# Editing an antibody Fv against 4a-hydroxytetrahydrobiopterin dehydratase

The starting design is an antibody Fv of 233 residues, and modelling cannot say with confidence how it sits on its target, a bacterial 4a-hydroxytetrahydrobiopterin dehydratase. All structures and binding changes here are computed, and none has been confirmed by measurement.

Target sequence: MDKLTEEQINESMSSLPGWKHESGSIKKVFKTSSYPASMGFVTAIGGYCQKRNHHPDYILMKFKEVEVSFSTHSAGGITENDIEIARDLEKIPI

Starting design: VH: QVQLVQSGAEVKKPGASVKVSCKGSGYSFKLSTIHWVRQAPGQRLEWIGEIYNADGDTKYNQKFKGRVTLTVDISASTAYMELSSLRSEDTAVYYCARFRKLNDYLVFDIWGQGTLVTVSS VL: DVVMTQSPLSLPVTPGEPASISCRSSQSLLDSYDENYLNWYLQKPGQSPQLLIYGASNRFSGVPDRFSGSGSGTDFTLKISRVEAEDVGVYYCMQVSQRPYTFGQGTKVEIK

The predicted pose of the binder on its target:
Amino acid sequence: MDKLTEEQINESMSSLPGWKHESGSIKKVFKTSSYPASMGFVTAIGGYCQKRNHHPDYILMKFKEVEVSFSTHSAGGITENDIEIARDLEKIPI
Amino acid sequence: QVQLVQSGAEVKKPGASVKVSCKGSGYSFKLSTIHWVRQAPGQRLEWIGEIYNADGDTKYNQKFKGRVTLTVDISASTAYMELSSLRSEDTAVYYCARFRKLNDYLVFDIWGQGTLVTVSS
Amino acid sequence: DVVMTQSPLSLPVTPGEPASISCRSSQSLLDSYDENYLNWYLQKPGQSPQLLIYGASNRFSGVPDRFSGSGSGTDFTLKISRVEAEDVGVYYCMQVSQRPYTFGQGTKVEIK
Repeated sequence: MDKLTEEQINESMSSLPGWKHESGSIKKVFKTSSYPASMGFVTAIGGYCQKRNHHPDYILMKFKEVEVSFSTHSAGGITENDIEIARDLEKIPI
Repeated sequence: QVQLVQSGAEVKKPGASVKVSCKGSGYSFKLSTIHWVRQAPGQRLEWIGEIYNADGDTKYNQKFKGRVTLTVDISASTAYMELSSLRSEDTAVYYCARFRKLNDYLVFDIWGQGTLVTVSS
Repeated sequence: DVVMTQSPLSLPVTPGEPASISCRSSQSLLDSYDENYLNWYLQKPGQSPQLLIYGASNRFSGVPDRFSGSGSGTDFTLKISRVEAEDVGVYYCMQVSQRPYTFGQGTKVEIK
């Protein structure tokens, strides 16, 4: 599982609108319609992460927003695993 | 040098299909997204769809869904756009373009040279 | 779909004079981080489009500083401070805020 170069990150993140690369992590703020929708979304995130055995740096749930952050600590940066889990999360209806 | 090279011009009859190729070189093709955009004579640019090369996942402009198929051959670093049930209104120059982040913004930074598809009876 | 409207559609200019092109979107182009997902392209005669401005105001590498972009949300402007012969072509704004990605009608800049 290889750390992606800066160029590879920039290319692969073209498929991830709204995601930002900051300080060795990729992050997005998802807006939701209600507090229950935020809770449901967090639960769905947990399910996808468990399925891939790849877990976020954090999930921050606010009233109508959920922020997630991913990196691969064992690689010291971003890997394909981070890109792929981010793409999975984009499939979750909110 | 980073470039996208498209297949040559095509002339088709209504009801036929066309498949345009787009070969990328000079960059990491697998982890990128290729988009397709067309321009009919005297008209604005029109986004057709996109494909993520690594897994073949596609998103289509609903206007073309059901008639357009985007595919990729990673080993050949080549993306393909197939448009079926051609109509005279489909006469246009078809472009492929690389979509990427640049300082947190999404851009088309590299475009193919364009492929003229002419649909005439 | 987000509708992009450019004005004017035709812009004859005298060399050395300024030019200004307006682009309006039917919806805000700000993302959740207040960044504008609006790009400007130039299509010179017989060529593919080329990136000029990204994120409403950032010049792409190699683009002369006579080109500047401004605006936010729904209203955007591209300015050319002193038009040169090599600036002729059709200018397009493009939103990348949401699919389907959409372009303005184009503004044809030509020397009169």

Binder residues carry the prefix VH or VL, and all others belong to the target. Numbering runs sequentially along each chain and follows no antibody scheme. Each variant is built on and compared with the reference, meaning the best design so far.

## VH Y52D

Problem: Which way does predicted affinity move with VH Y52D?

Solution: Downward, so the starting design remains the reference. The edit replaces an aromatic ring in CDR-H2 with a short acid. Losing packing surface could be the cost, but neither design is placed reliably enough for contacts to explain it.

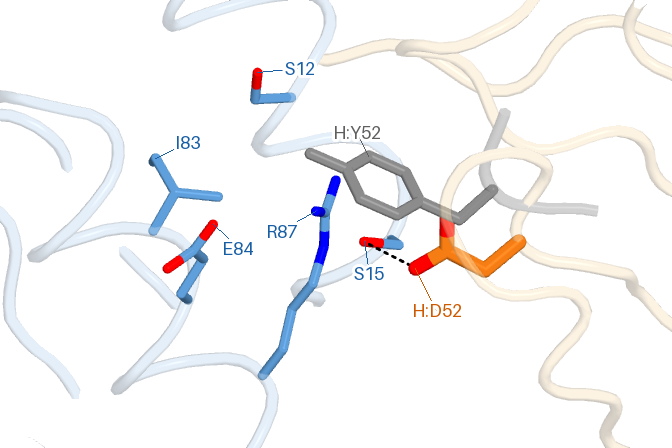
VH Y52D near target S12, S15, I83, E84 and R87, with the old side chain gray, the new one orange and target residues blue. The close-ups each come from a single predicted structure, whose polar contacts are dashed; the text goes by what most predictions agree on, which may be fewer bonds.

## VH K101I

Problem: Would VH K101I be likely to compromise the binder's hold?

Solution: Yes, the predicted hold weakens, and the edit is dropped. A flexible, positive side chain in CDR-H3 becomes a branched hydrophobic one. The binding geometry is uncertain both before and after, which leaves the cause open.

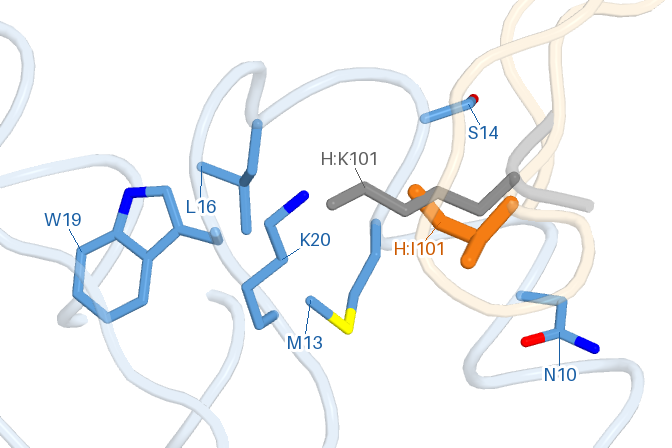
VH K101I with target N10, M13, S14 and W19.

## VH S32G

Problem: How does the VH S32G variant stack up against the reference?

Solution: It comes out ahead in predicted binding and becomes the reference. The complex now has a credible geometry, in which VH G32 of CDR-H1 just grazes target E11 and S14. Removing the side chain may let the loop settle against this helix, though there are no reliable earlier contacts for comparison.

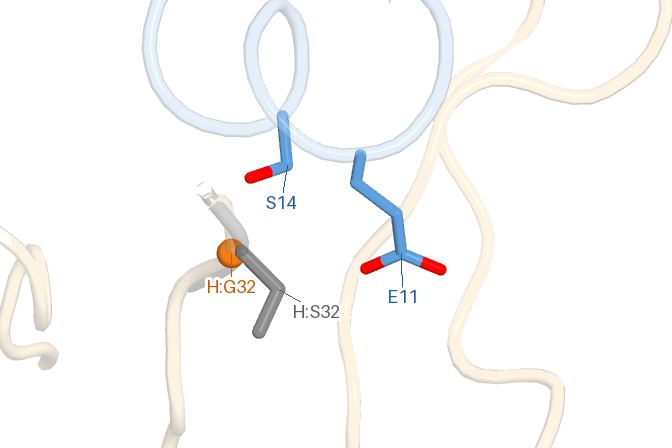
VH S32G beside target E11 and S14.

## VH K101S

Problem: If the VH K101S variant were made, would it lose grip on the target?

Solution: No, its grip is predicted to tighten greatly, and the edit is carried forward. The lysine lies against target N10 and M13 and hydrogen-bonds to the W19 backbone. Serine retains only the N10 packing and the main-chain hydrogen bond to N10 that both residues make.

Elsewhere, VL Y33 gains contact with target K27, while VH L31 loses a backbone hydrogen bond to target S12. A small polar residue plausibly fits here without the cost of confining a long, charged chain.

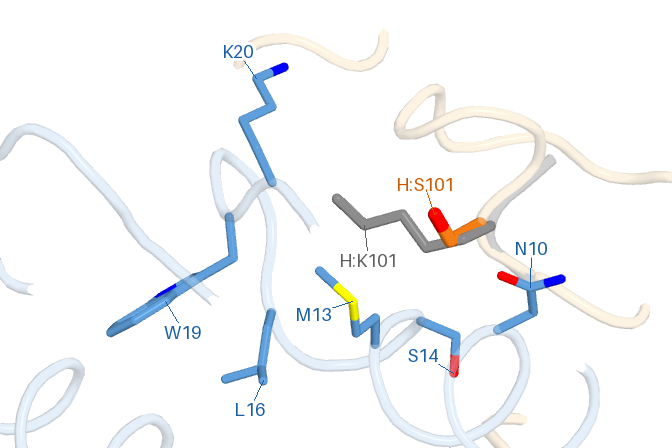
VH K101S with target N10, M13, W19 and K20.

## VH D104F

Problem: Does the VH D104F variant hold the target more tightly?

Solution: Seemingly not; its modelled grip loosens, and the reference stands. Both CDR-H3 side chains rest against target K20, but phenylalanine cannot make the aspartate's hydrogen bond to the H21 backbone.

VL D31 and VL E35 also lose their salt bridges to target K20, and VL Y37 leaves target G18. The ring probably disturbs this polar cluster, at a cost that new packing of VH R100 on target N10 and VH S101 on target M13 does not repay.

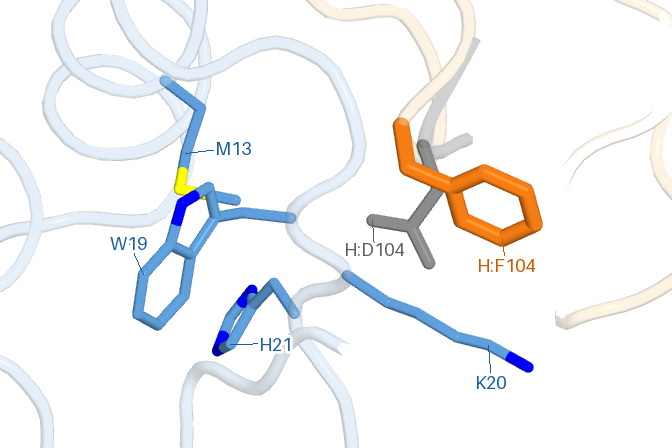
VH D104F among target M13, W19, K20 and H21.

## VH D104N

Problem: VH D104N: keep or toss, as far as binding goes?

Solution: Keep; predicted binding improves, making this the reference. Asparagine preserves both the packing against target K20 and the hydrogen bond to the H21 backbone, so the contacts do not explain the gain. One possibility is that a neutral amide is easier to bury than a carboxylate, particularly near target E22.

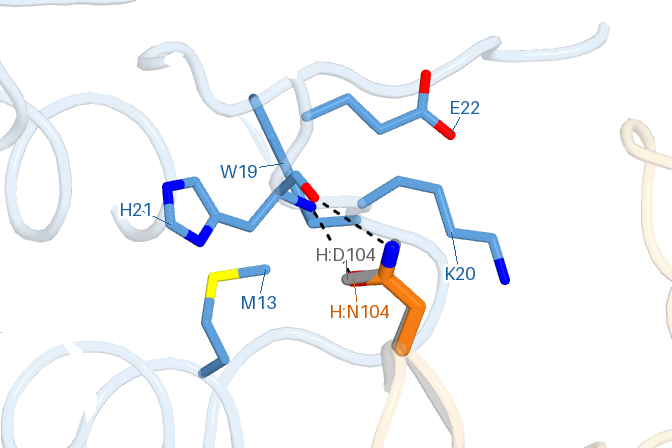
VH D104N with target K20, H21 and E22.

## VH L31N

Problem: In which direction does VH L31N shift affinity?

Solution: Neither; computed affinity stays about where it is, and leucine is retained. Both CDR-H1 residues lean on target Q8, and asparagine adds a main-chain hydrogen bond with target S12. An extra hydrogen bond need not pay, since its partners could otherwise bond to water.

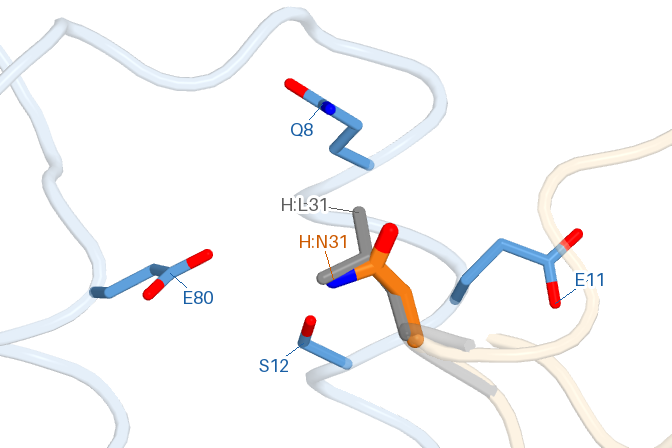
VH L31N near target Q8, E11, S12 and E80.

## VH G32Q

Problem: Is VH G32Q likely to weaken the hold on the target?

Solution: Yes, a weaker hold is predicted, so glycine stays. Glutamine presses against target E11, which glycine only brushes, and VH S28 gains a hydrogen bond to that residue. However, VH Y27 loses its packing on target E11, and VH T33 loses its backbone hydrogen bond and packing with target S14. The added bulk appears to push its neighbours out of place.

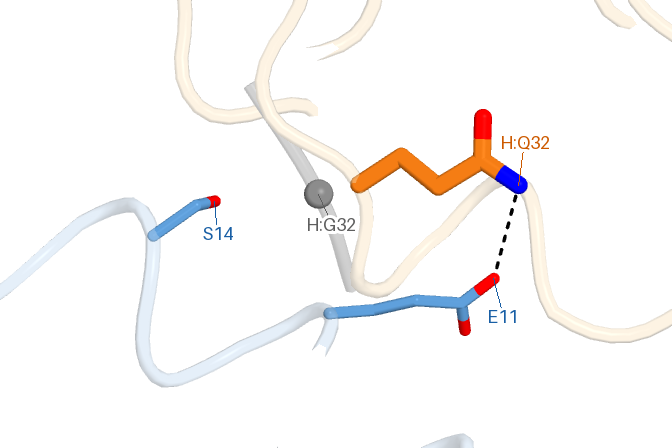
VH G32Q beside target E11 and S14.

## VL Y33E

Problem: Where does the VL Y33E variant stand against the reference?

Solution: Roughly level in predicted binding, and it is not adopted. The CDR-L1 tyrosine lies across target K20, K27 and V29 and hydrogen-bonds to E67. Glutamate trades these contacts for a salt bridge to K20 and sits near the similarly charged E22. VL Y37 also loses its hydrogen bond to target K20. The new attraction may roughly offset these costs.

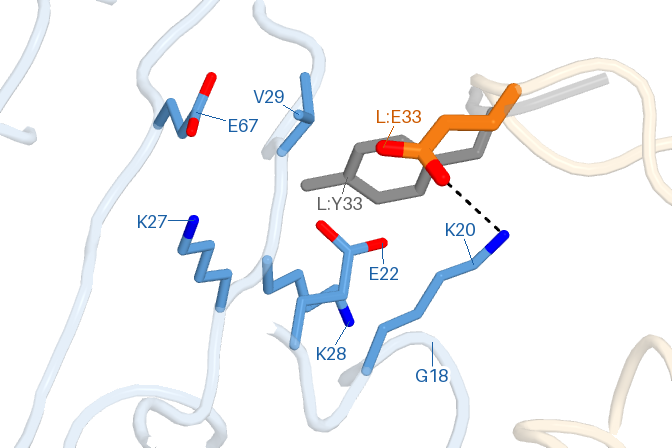
VL Y33E with target K20, E22, K27, V29 and E67.

## VH D57S

Problem: Would a variant carrying VH D57S lose its grip?

Solution: No, the expected grip is about the same, and the reference is unchanged. In CDR-H2, the aspartate's salt bridge to target R87 gives way to a hydrogen bond from serine. A neutral polar partner seems sufficient for the arginine at this position.

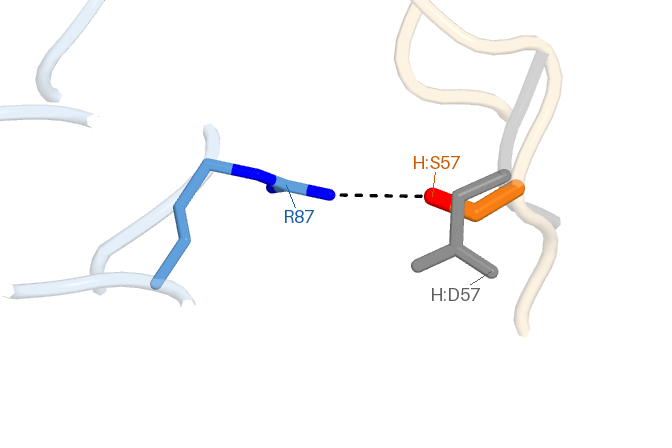
VH D57S next to target R87.

## VL D31N

Problem: Does the VL D31N variant cling more tightly to the target?

Solution: Seemingly not; its predicted grip is similar, and aspartate stays. The acid in CDR-L1 forms a salt bridge with target K20, whereas the amide makes no lasting contact. The hydrogen bond from VL Y37 to target K20 also disappears. VL E35 still pairs with that lysine, which may cushion the loss.

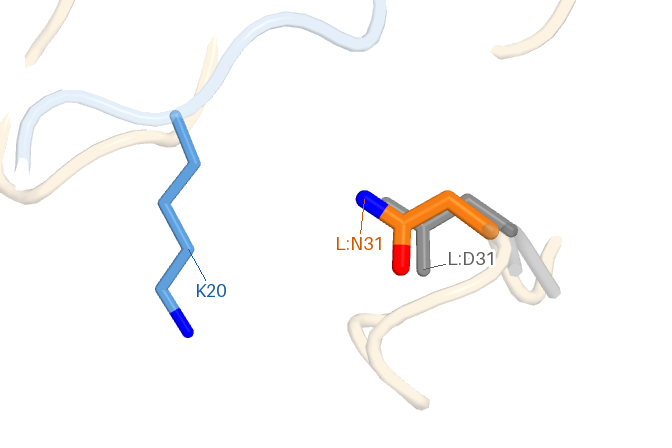
VL D31N next to target K20.

## VH S101E and VH N104G

Problem: VH S101E with VH N104G: keep or toss?

Solution: Toss; predicted binding is much worse. Glutamate keeps the serine's backbone hydrogen bond and packing with target N10 and also reaches M13. Glycine gives up the asparagine's packing on target K20 and its bond to the H21 backbone, making a main-chain hydrogen bond to K20 instead. VH R100 loses its salt bridge to target E11.

A long acid near an acidic helix could be costly, as could a more flexible loop, but the effects of the paired edits cannot be separated.

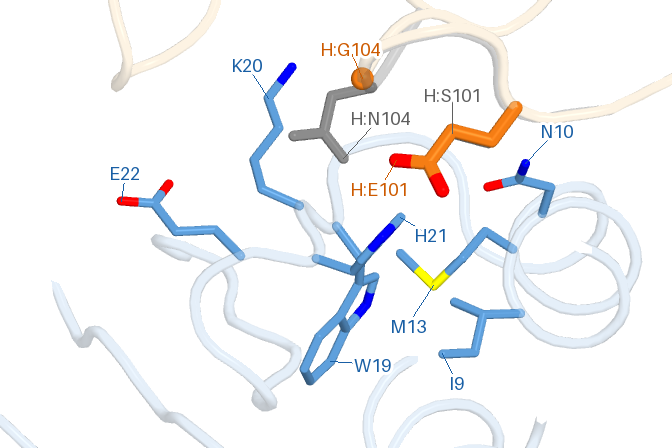
VH S101E and VH N104G with target N10, M13, K20 and H21.

## VH T33L

Problem: Which way does affinity go with VH T33L?

Solution: Sharply downward in the prediction, so threonine stays. This CDR-H1 residue hydrogen-bonds to target S14 through both backbone and side chain while nestling against S14 and S15. Leucine keeps the packing but loses the hydrogen bonding. These serines apparently favor a compact partner with a hydroxyl over a larger hydrocarbon.

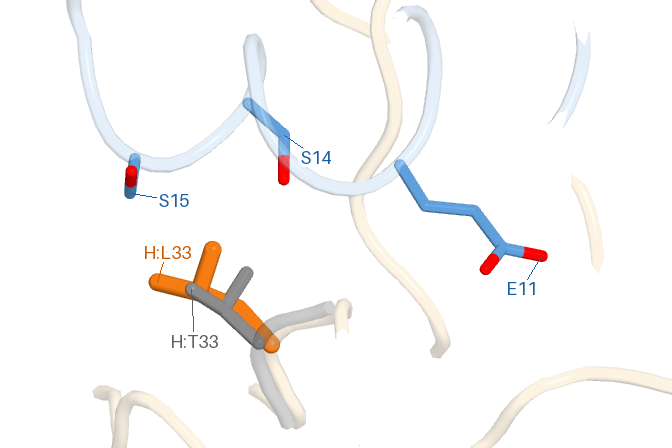
VH T33L beside target E11, S14 and S15.

## VL Q98E

Problem: Would VL Q98E be expected to compromise the hold?

Solution: Unlikely; the modelled hold is essentially unchanged, and the reference stands. Neither glutamine nor glutamate at this CDR-L3 position has a persistent contact with the target, so the new charge probably has little to act on.

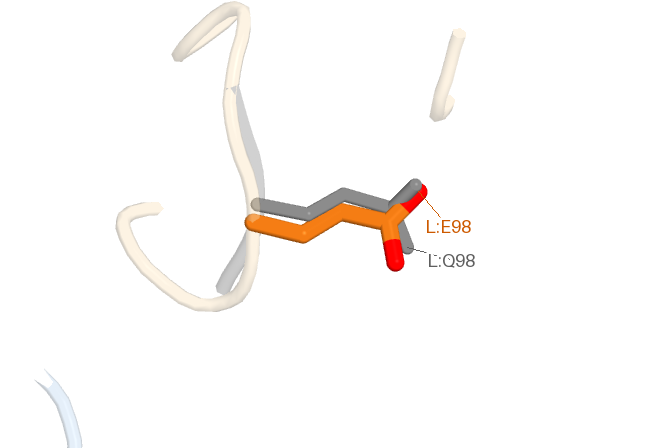
VL Q98E, with no target residue close enough to be drawn.

## VH D57E

Problem: How does the VH D57E variant compare with the reference?

Solution: About even in computed binding, so aspartate is retained. The longer acid keeps the salt bridge to target R87 and also reaches K91. Pairing flexible charged side chains often yields little net benefit. Together with the serine variant, this suggests a position tolerant of different polar residues.

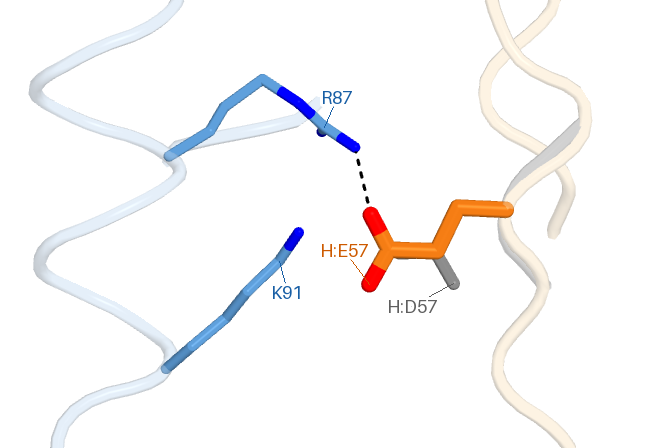
VH D57E with target R87 and K91.

## VH F99W

Problem: If the VH F99W variant were made, would its grip slip?

Solution: Yes, its grip is predicted to loosen considerably, and the edit is dropped. Tryptophan in CDR-H3 keeps the phenylalanine's contact with target S14 and adds a hydrogen bond to that residue's backbone. Meanwhile, VH T33 loses its backbone bond to target S14 and its packing on S14 and S15. The larger ring seems to crowd out a more valuable neighbour.

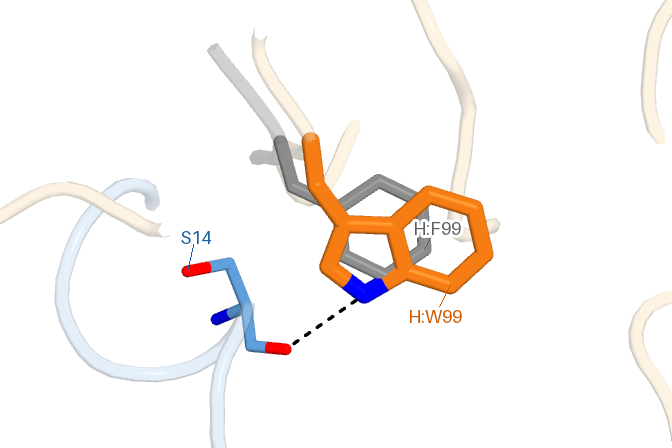
VH F99W next to target S14.

## VH G32Y and VL Y37N

Problem: Does the variant with VH G32Y and VL Y37N hold on more tightly?

Solution: Seemingly not; its predicted grip is far looser, and neither edit is kept. Where glycine only skims the helix, VH Y32 packs against and hydrogen-bonds to target E11. In CDR-L1, VL N37 loses the tyrosine's hydrogen bond to target K20 and finds no stable replacement.

Target E11 also loses its contact with VH Y27 and its salt bridge with VH R98, and VH T33 leaves target S15, although VL R99 gains contact with target P17. Crowding at VH 32 would agree with the glutamine variant, but either edit could contribute.

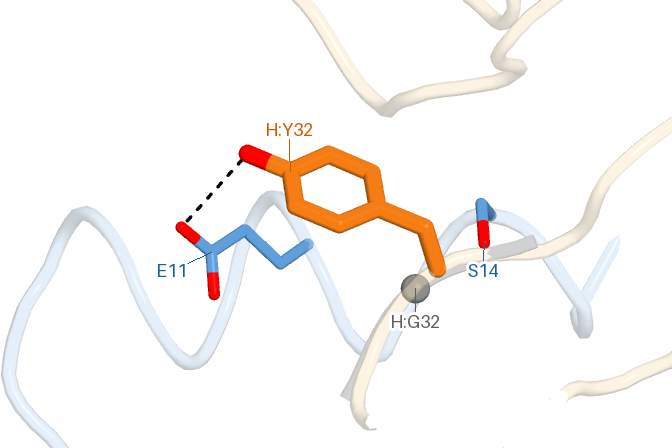
VH G32Y beside target E11 and S14.

## VH L106F and VL E35D

Problem: VH L106F with VL E35D: keep or toss?

Solution: Keep; predicted binding improves, and this becomes the reference. Leucine in CDR-H3 touches only target P17, whereas phenylalanine spreads across M13, L16 and P17. The shorter acid in CDR-L1 preserves the salt bridge to target K20. VH L31 gains packing on target E11, while VH R100 loses its salt bridge there.

Fuller coverage of a hydrophobic patch is a plausible reason, but neither edit is tested alone, so the credit belongs to the pair.

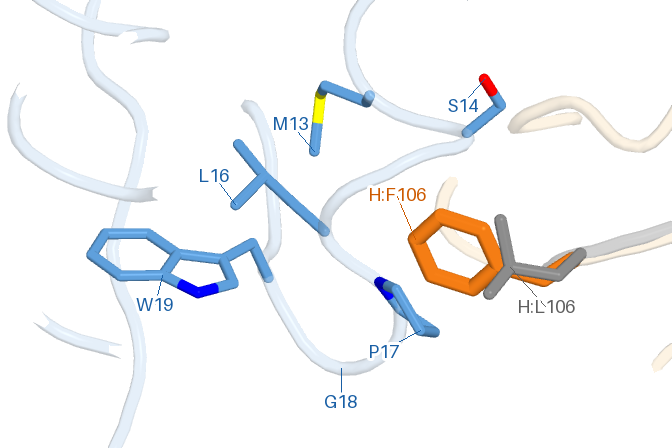
VH L106F with target M13, L16 and P17.

## The resulting design

The best design overall carries VH S32G, VH K101S, VH D104N, VH L106F and VL E35D. It is predicted to bind far better than the start, and its interface is modelled with confidence.

Final sequence: VH: QVQLVQSGAEVKKPGASVKVSCKGSGYSFKLGTIHWVRQAPGQRLEWIGEIYNADGDTKYNQKFKGRVTLTVDISASTAYMELSSLRSEDTAVYYCARFRSLNNYFVFDIWGQGTLVTVSS VL: DVVMTQSPLSLPVTPGEPASISCRSSQSLLDSYDDNYLNWYLQKPGQSPQLLIYGASNRFSGVPDRFSGSGSGTDFTLKISRVEAEDVGVYYCMQVSQRPYTFGQGTKVEIK

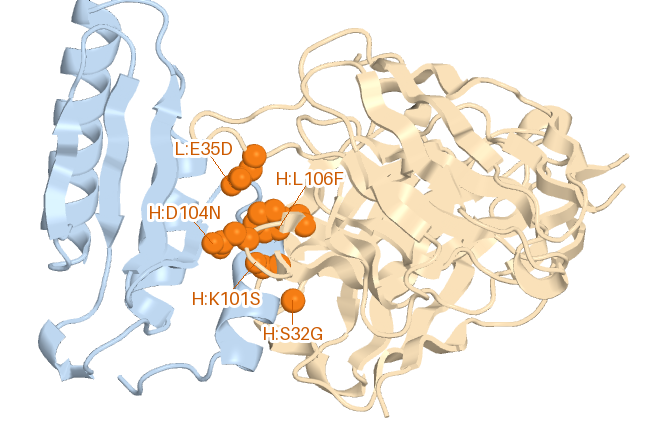
The whole final complex, with the target pale blue, the binder pale orange and side chains that differ from the start as orange spheres.

## What this target wants from a binder

Along the target helix from E7 to S15, the predictions favor a close fit by small residues: glycine at VH 32, threonine at VH 33 to hydrogen-bond with target S14, and serine at VH 101 against target N10. Around them, VH F99 rests on target S14, VH Y27 and VH R98 engage target E11, and VH R100 pairs with target E7.

Beyond the helix, they favor a neutral amide at VH 104 that bonds to the target H21 backbone. Phenylalanine at VH 106, favored together with VL D35, covers target M13, L16 and P17. The acids and tyrosines of CDR-L1 surround target K20, while VH Y52, VH D55 and VH D57 meet target R87. Predicted binding changes little with the polar replacements tried at VH 31, VH 57, VL 31, VL 33 and VL 98.

The predictions argue against added bulk at VH 32, VH 33 and VH 99, aspartate at VH 52, lysine or isoleucine at VH 101, and phenylalanine at VH 104. Above all, they disfavor edits that gain a contact while pulling VH T33 away from target S14 and S15.